The nanobody (VHH) covered a largely helical face of a phosphopantetheine-binding protein from Actinomycetes, where exposed hydrophobic side chains lay between acidic and basic ones.

Target sequence: MDGLPLTSSGKLDRNALPAPEQSTTATGRGPRDHTEEVLCRLFAELLGVDEVGIDVDFFEHGGHSLLATRLIGRIRKELKVDVKVTMVFRSPTVAQLAAQIEKLSTSSRPQLRPMNV

Starting nanobody: QVQLVESGGGLVQAGGSLRLSCTASGRTFDILSMAWFRQAPGKEREFLATVLWDSGRTYYMDSVKGRFTISRDKGKNTVYLQMDSLKPEDTAVYYCTALEPDSDGELYWGQGTQVTVSS

This is the structural model for those sequences.
């Protein structure tokens, strides 16, 4: 039940809103949907920077195989999709990776590992 | 299975150079990338550099960029680490790693080779 503060029209709690445009514009374009928002946060955490844009290449900013392994573990937990490490190498920006994750998310709604029975 | 064998470690004075090599042996397999890590006593393993196997693109940590050069020889399934301008803080066990496509992110690791840089 960890969501945003209660949505209320007319009652604006600024301390609960996303931070406004801060000083550090790391790389341009910001996230465009929930998947990109999660990935930008994970990139930033794993790379040890404050903020990343969606065109930031994971490997150009200190990413590597072991961090990629941790990234896919975090993605599986937070986004509930079964990504493989090769996907990070093939799609190393947030924008590219989000597009690949979208393809996986539209394949099925898993429940007790649905299979052709 | 893939086995990784490092070589080229040793003792060198500060400012000197060493070249490490690591050969992947075993049955025919695809390599997605190979990389070098190091671990100094009492510290966690630290990533240094990686090379993507098909394209040859390389990535480096800032701490070694300009001093270390990773390269590969696809015909020999071998990755190299040329280490120049060595400093005492580069003293560590150096590990080679390999990653196959379609793995769950499991890395193959070599046994490591010791590099010691005296001041």
């Amino acid at each position: 039940m960890d969501g945003l503060p209660l949505t209320s029209s007319g009652k604006l709690d600024r301390n609960a809103l996303p931070a406004p445009e801060q000083s550090t514009t790391a790389t341009g374009r910001g996230p465009r949907d929930h998947t990109e928002e999660v990935l930008c946060r994970l990139f930033a955490e794993l790379l040890g920077v404050d903020e990343v844009g969606i065109d930031v290449d994971f490997f150009e900013h200190g990413g590597h195989s072991l961090l990629a392994t941790r990234l896919i573990g975090r993605i599986r937990k937070e986004l509930k999709v079964d990504v493989k490490v090769t996907m990070v190498f093939r799609s190393p920006t947030v924008a590219q990776l989000a597009a690949q994750i979208e393809k996986l998310s539209t394949s099925s709604r898993p429940q007790l590992r649905p299979m052709n029975v | 299975q893939v086995q990784l064998v490092e070589s080229g470690g040793g003792l060198v004075q500060a400012g000197g150079s060493l070249r490490l090599s690591c050969t992947a042996s075993g049955r025919t397999f695809d390599i997605l990338s190979m990389a070098w890590f190091r671990q100094a006593p009492g510290k966690e393993r630290e990533f240094l550099a990686t090379v993507l196997w098909d394209s040859g693109r390389t990535y480096y940590m800032d701490s070694v960029k300009g001093r270390f050069t990773i390269s590969r020889d696809k015909g020999k399934n071998t990755v190299y680490l040329q280490m120049d301008s060595l400093k005492p803080e580069d003293t560590a066990v150096y590990y080679c790693t390999a990653l196959e496509p379609d793995s769950d992110g499991e890395l193959y690791w070599g046994q490591g080779t010791q590099v010691t840089v005296s001041s």

Numbering runs sequentially along each chain, not by an antibody scheme. The target presented Phe59, Leu66, Val85 and Phe89, interspersed with His64, Ser65, Thr69 and Thr86 and flanked by Glu60, Arg76 and Lys84. The nanobody met this face with all three CDRs and part of its framework. All structures and outcomes here were computed, not measured. Each mutant was built from, and compared with, the best design so far, called the parent.

## Mutant 1: position 32

Leu32→Arg replaced a CDR1 side chain that lay against the target's Thr86 and Phe89. With this substitution, the complex was predicted to be less stable, and the starting design remained the parent. The mutant could not be placed reliably on the target. A long, charged side chain was probably a poor match for a spot that had accommodated a compact hydrophobic one.

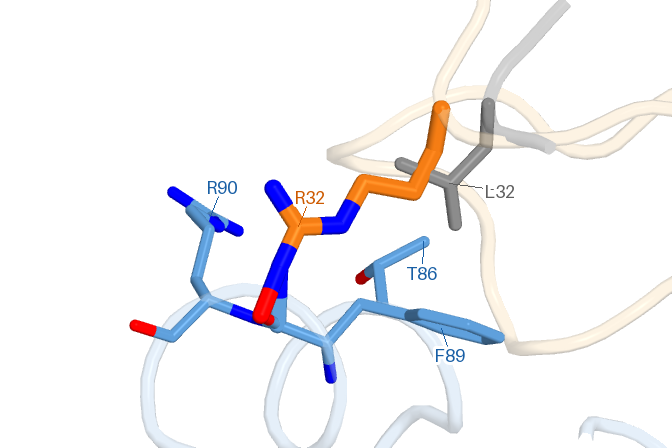
Leu32→Arg, with the old side chain in gray, the new one in orange and the target's Thr86, Phe89 and Arg90 in blue. The close-ups each come from a single predicted structure, whose polar contacts are dashed; only those that persist from model to model count as bonds in the text.

## Mutant 2: positions 32, 101 and 107

Leu32→Ala came with Pro101→Tyr and Leu107→Glu in CDR3. Leu32 had contacted the target's Thr86 and Phe89, Pro101 had grazed Thr86, and Leu107 had rested on Ser65. The combination was predicted to hurt binding and was dropped. No dependable binding mode emerged. Losing two leucines plausibly stripped away useful nonpolar surface, although no single substitution could be blamed.

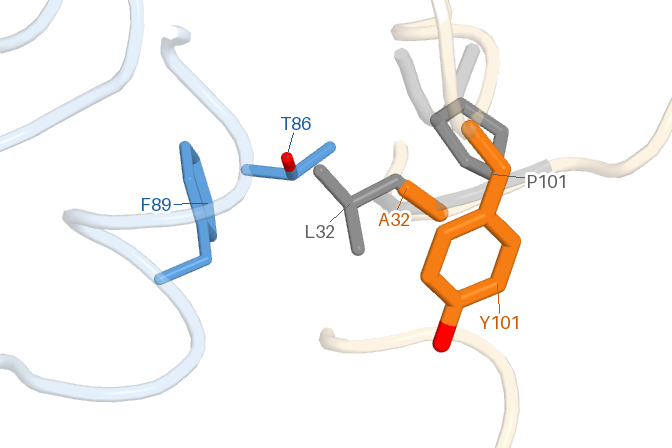
Leu32→Ala and Pro101→Tyr laid onto the parent's pose, beside the target's Thr86 and Phe89.

## Mutant 3: position 101

Pro101→His was made alone, at the CDR3 position that only brushed the target's Thr86. So edited, the nanobody was predicted to bind more strongly, and it became the parent. His101 settled against Thr86, and its neighbors formed backbone hydrogen bonds, Asp102 to the target's Thr86 and Ser103 to the main chain of Val85. The binder's Asp104 also came near the like-charged Asp82 of the target. Removing proline's ring constraint may have let the loop fit better, which need not have required histidine itself.

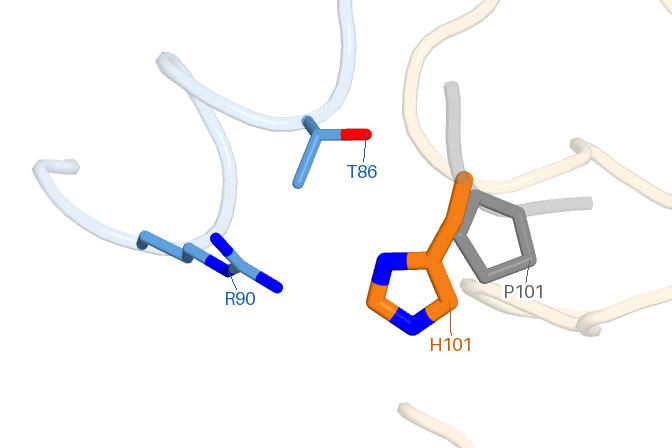
Pro101→His, with the target's Thr86 and Arg90.

## Mutant 4: position 102

Asp102→Tyr changed the CDR3 residue whose backbone bonded to the target's Thr86. Carrying it, the nanobody was impaired in predicted binding, so the parent stood. Tyr102 found no lasting partner, and the binder's Ser103 and Leu32 both lost contact with the target's Val85. Relief of the close approach between Asp104 and the target's Asp82 did not compensate. Since the lost hydrogen bonds involved the main chain, aspartate had probably helped to shape the loop.

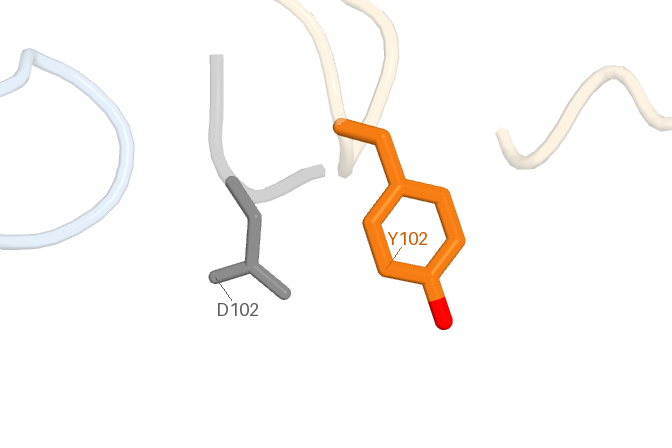
Asp102→Tyr, with the parent laid onto the new pose and no target residue near enough to draw.

## Mutant 5: positions 52 and 102

Leu52→Asn altered a CDR2 contact with the target's Phe89, while Asp102→Ser revisited the residue bonded to Thr86. Binding was expected to decrease, and neither was kept. Asn52 still reached Phe89, and the binder's Arg57 drew against the target's Glu60, but Ser102 made no consistent contact and Ser103 again lost its bond to Val85. Disturbance of CDR3 could explain this, as could setting a polar amide against an aromatic ring.

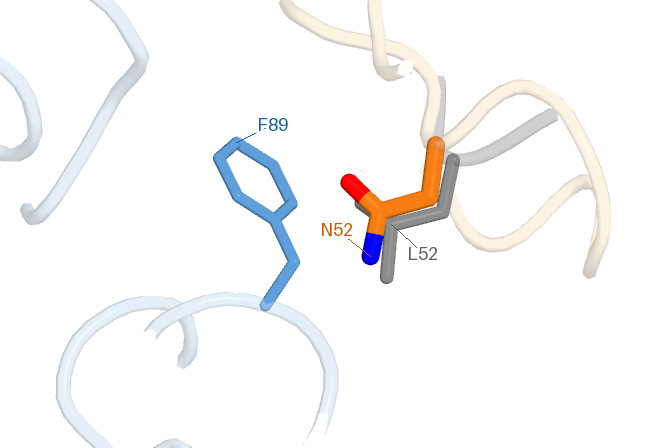
Leu52→Asn, with the target's Phe89.

## Mutant 6: positions 33, 101 and 104

This mutant combined Ser33→Leu, His101→Asn and Asp104→Val. Ser33, in CDR1, had touched the target's Phe89, His101 had lain against Thr86, and Asp104, in CDR3, had formed salt bridges with Arg76 and Lys84. The modelled complex was less stable, and the parent was retained.

The nanobody shifted on the target. Leu33 reached Ser65 as well as Phe89, Asn101 only skimmed Thr86, and Val104 touched Arg76 but could not pair with its charge. The binder's Leu99 exchanged the target's Phe89 for Thr69, Tyr59 left Glu60, and Asp102 lost its bond to Thr86. The missing salt bridges were a likely cost, though not an isolated one.

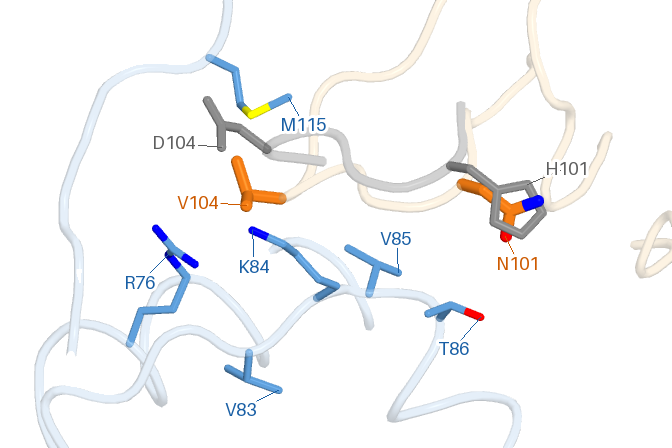
Asp104→Val and His101→Asn, with the parent laid onto the new pose, among target residues including Arg76, Lys84 and Thr86.

## Mutant 7: position 32

Leu32→Trp enlarged a side chain that, in this parent, touched the target's Val85, Thr86 and Phe89. The change was predicted to hurt binding severely and was discarded. The mutant had no well-defined position on the target. Hydrophobicity alone was evidently insufficient here, and the indole was probably too bulky for a space that fitted leucine.

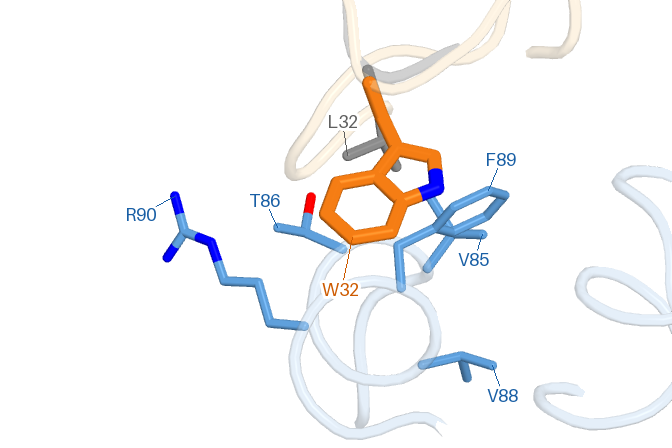
Leu32→Trp laid onto the parent's pose, near target residues including Val85, Thr86 and Phe89.

## Mutant 8: position 52

Leu52→Phe introduced a ring where the CDR2 leucine had met the target's Phe89. This nanobody was predicted to bind more strongly and took over as parent. Phe52 contacted both Phe59 and Phe89 of the target, and the binder's framework Phe37 gained contact with His64. The larger, flat side chain apparently spanned two aromatic residues where leucine had reached only one.

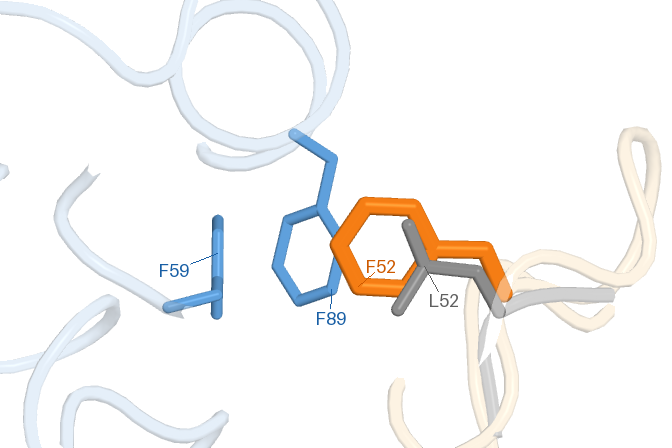
Leu52→Phe, with the target's Phe59 and Phe89.

## Mutant 9: positions 100 and 107

Glu100→Asp and Leu107→Phe both fell in CDR3. Glu100 had been in marginal contact with the target's Val85, while Leu107 lay over Ser65 and Leu66. Carrying the pair, the nanobody was impaired in computed binding, and the parent stayed. Both new residues kept their predecessors' partners, so the contacts did not explain the decline.

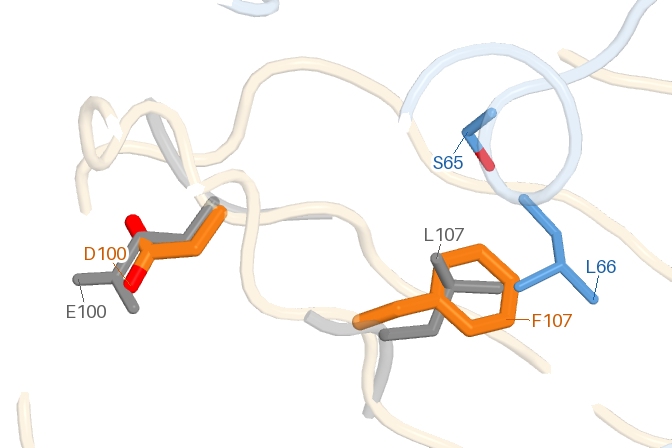
Leu107→Phe and Glu100→Asp, with the parent laid onto the new pose, beside the target's Ser65 and Leu66.

## Mutant 10: positions 33, 106 and 107

Here Leu107→Phe was joined by Ser33→Asp and Glu106→Ile. Leu107 had covered the target's Ser65 and Leu66, Ser33 had touched Phe89, and Glu106 had no regular partner. Binding was expected to increase, and all three substitutions passed into the new parent.

Asp33 hydrogen-bonded to the target's Ser65 while staying against Phe89. Phe107 kept the leucine's contacts, and Ile106 remained unengaged. There were losses too: the binder's Leu32 left Val85, Gly105 gave up a backbone bond to Thr69, and Asp104 sat less snugly against Arg76, though still salt-bridged. The new hydrogen bond was an attractive explanation, but Asp33 was not tested alone. Phe107, having also appeared in a less favorable mutant, could not be assumed to help.

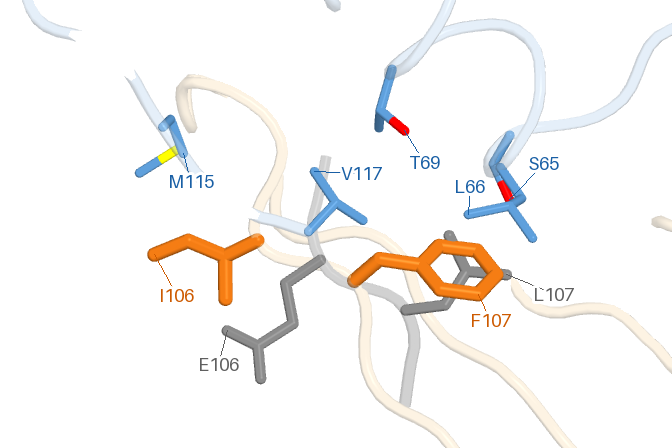
Leu107→Phe and Glu106→Ile, with target residues including Ser65, Leu66 and Thr69.

## Mutant 11: positions 30 and 101

Asp30→Ser changed a CDR1 residue with no persistent target contact, and His101→Ala shortened the side chain lying against the target's Thr86. With both, the complex was predicted to be more stable, and this mutant became the parent. Ser30 remained unengaged and Ala101 only grazed Thr86, so the contacts offered no reason for the gain. The histidine ring was dispensable in this setting, consistent with the earlier benefit having come from removing proline.

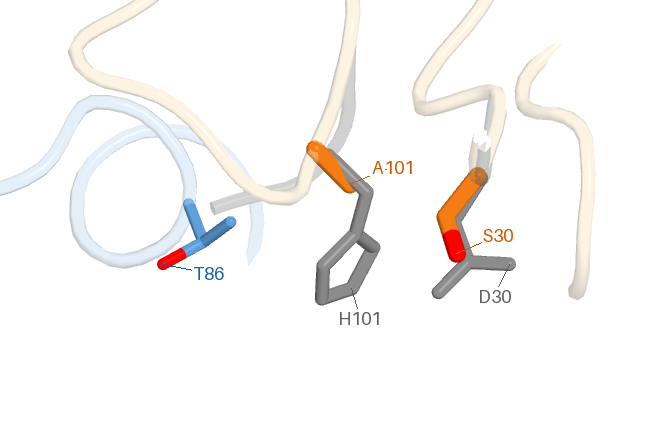
His101→Ala and Asp30→Ser, with the parent laid onto the new pose, near the target's Thr86.

## Mutant 12: positions 52, 101 and 107

Phe52→Asn, Ala101→Gly and Phe107→Leu each made a side chain smaller. Phe52 had bridged the target's Phe59 and Phe89, Ala101 had brushed Thr86, and Phe107 had covered Ser65 and Leu66. Together they were predicted to hurt binding badly and were not retained.

In an altered binding position, Asn52 scarcely reached Phe89, Gly101 still skimmed Thr86, and Leu107 held only Leu66. The binder's Tyr59 slid from the target's Phe59 to His61 and Gly62. Breaking up the aromatic cluster probably contributed, and glycine may have loosened CDR3.

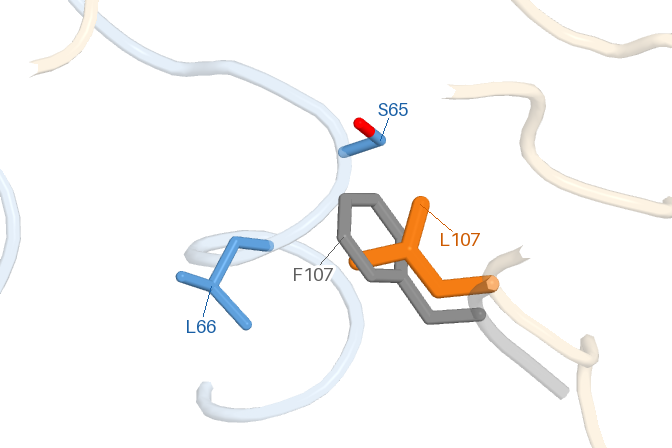
Phe107→Leu, with the target's Ser65 and Leu66.

## Mutant 13: positions 32 and 104

Leu32→Phe changed the contact with the target's Thr86 and Phe89, and Asp104→Ser changed the partner of Arg76 and Lys84. This nanobody was predicted to bind far less strongly, leaving the parent in place. Its placement on the target was uncertain. The ring may have crowded its site, as suspected for tryptophan, and serine could not form salt bridges; either might have sufficed.

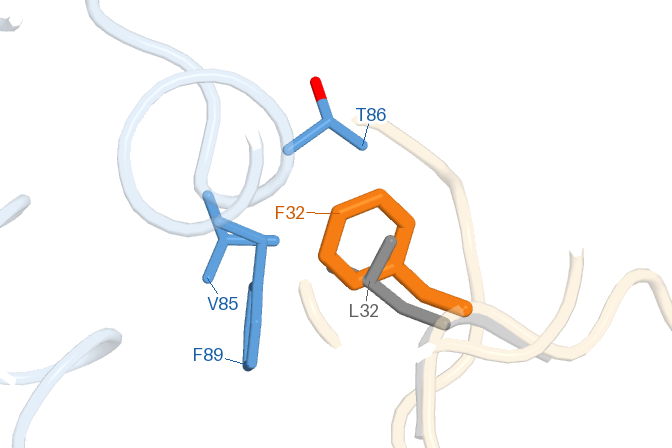
Leu32→Phe, with the target's Val85, Thr86 and Phe89.

## Mutant 14: positions 33, 57 and 107

Asp33→Asn, Arg57→Thr and Phe107→Asp involved all three CDRs. Asp33 had bonded to the target's Ser65 and touched Phe89, Arg57 had formed a salt bridge with Glu60, and Phe107 had lain over Ser65 and Leu66. Carrying these, the nanobody was greatly impaired in predicted binding, and they were set aside. No trustworthy complex was obtained. Losing an ion pair and bringing a carboxylate toward the target's Leu66 seemed likelier causes than the modest change at position 33, but the effects could not be separated.

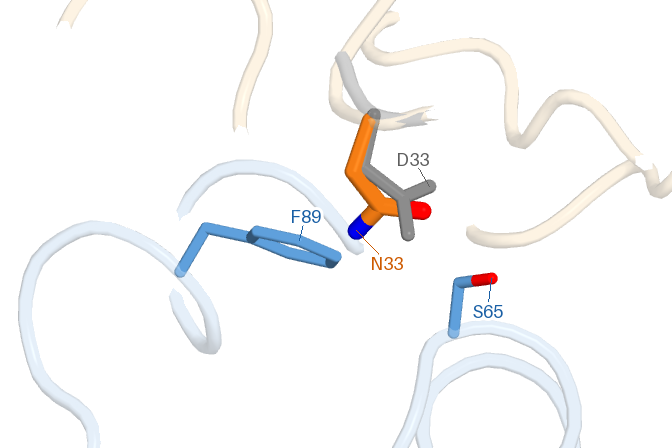
Asp33→Asn laid onto the parent's pose, beside the target's Ser65 and Phe89.

## Mutant 15: positions 52, 99 and 104

Phe52→Tyr accompanied Leu99→Gly and Asp104→Gln. Phe52 had contacted the target's Phe59 and Phe89, Leu99 of CDR3 had nestled among Ser65, Thr69, Val85 and Phe89, and Asp104 had paired with Arg76 and Lys84. Binding was expected to fall sharply, so the parent was kept.

The nanobody moved. Tyr52 retained both aromatic partners and bonded to the backbone of the target's Gly63, while the binder's Asp33 engaged Ser65 more fully and Tyr59 reached Gly62. Gly99, however, hardly met Ser65, and Gln104 merely brushed Ile72. The hollow left by leucine and the lost salt bridges probably outweighed the added contacts.

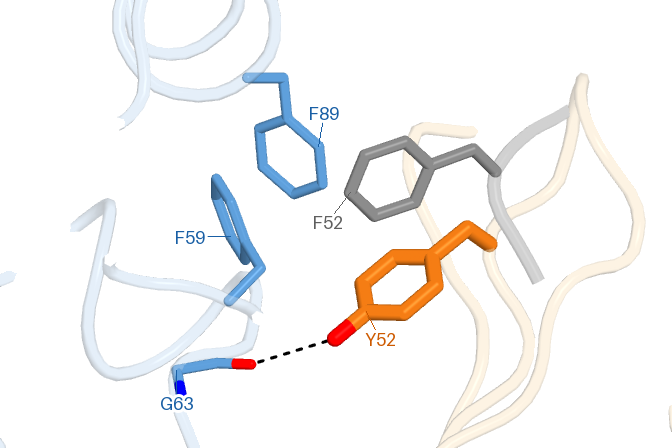
Phe52→Tyr, with the target's Phe59, Gly63 and Phe89.

## Mutant 16: positions 33, 99 and 104

Asp33→Ser was combined with Leu99→Tyr and Asp104→Pro. Asp33 had engaged the target's Ser65 and Phe89, Leu99 had filled the space among Ser65, Thr69, Val85 and Phe89, and Asp104 had bridged to Arg76 and Lys84. The complex was predicted to be much less stable, and the parent stood. The binding mode could not be established. Ser33 had been compatible with earlier complexes, so suspicion fell more on an oversized Tyr99 and on Pro104, which removed a charge and constrained the loop.

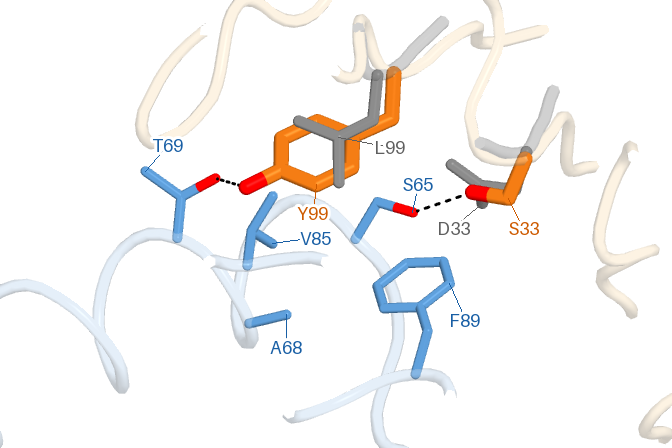
Leu99→Tyr and Asp33→Ser, with target residues including Ser65, Thr69, Val85 and Phe89.

## The best design and what the target favored

Mutant 11 was the best design overall, with a confidently modelled interface and far better predicted binding than the start. Its net substitutions were Asp30→Ser, Ser33→Asp, Leu52→Phe, Pro101→Ala, Glu106→Ile and Leu107→Phe.

Final nanobody: QVQLVESGGGLVQAGGSLRLSCTASGRTFSILDMAWFRQAPGKEREFLATVFWDSGRTYYMDSVKGRFTISRDKGKNTVYLQMDSLKPEDTAVYYCTALEADSDGIFYWGQGTQVTVSS

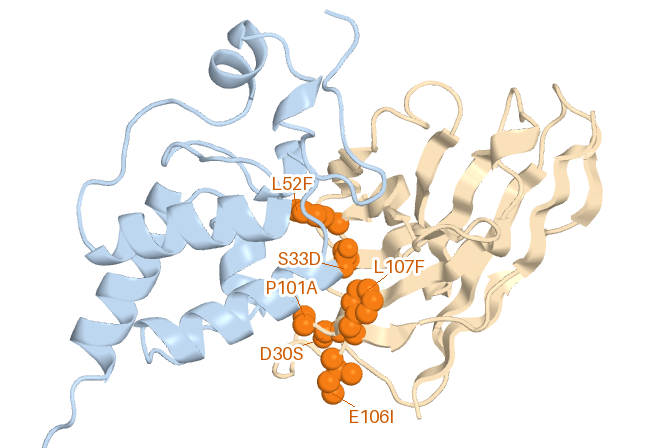
The final complex, with the target in pale blue, the nanobody in pale orange and the side chains that differ from the start as orange spheres.

The predictions favored a closely fitted hydrophobic center around the target's Phe89. On the binder, this meant an aromatic ring at position 52, spanning the target's Phe59 and Phe89, and leucines at 32 and 99. Beside it, the binder's Asp33 supplied a hydrogen bond to the target's Ser65, and a large nonpolar residue at 107, leucine or phenylalanine, covered Ser65 and Leu66. The binder's Tyr59 lay against the target's Phe59 and Glu60, its framework Phe37 and Phe47 against His64, and Trp109 against Leu66, though none of these four was varied.

At the edges, the predictions favored complementary charges, with the binder's Asp104 facing the target's Arg76 and Lys84 and its Arg57 facing Glu60. In CDR3 they preferred aspartate at 102, and histidine or alanine over proline at 101. They disfavored charged, bulky or much smaller replacements for Leu32, as well as mutants that resized Leu99, put asparagine at 52 or an acid at 107, or gave up the salt bridges. The firmest evidence concerned positions 32, 52, 101 and 102, where substitutions were tested alone; the rest came from combinations.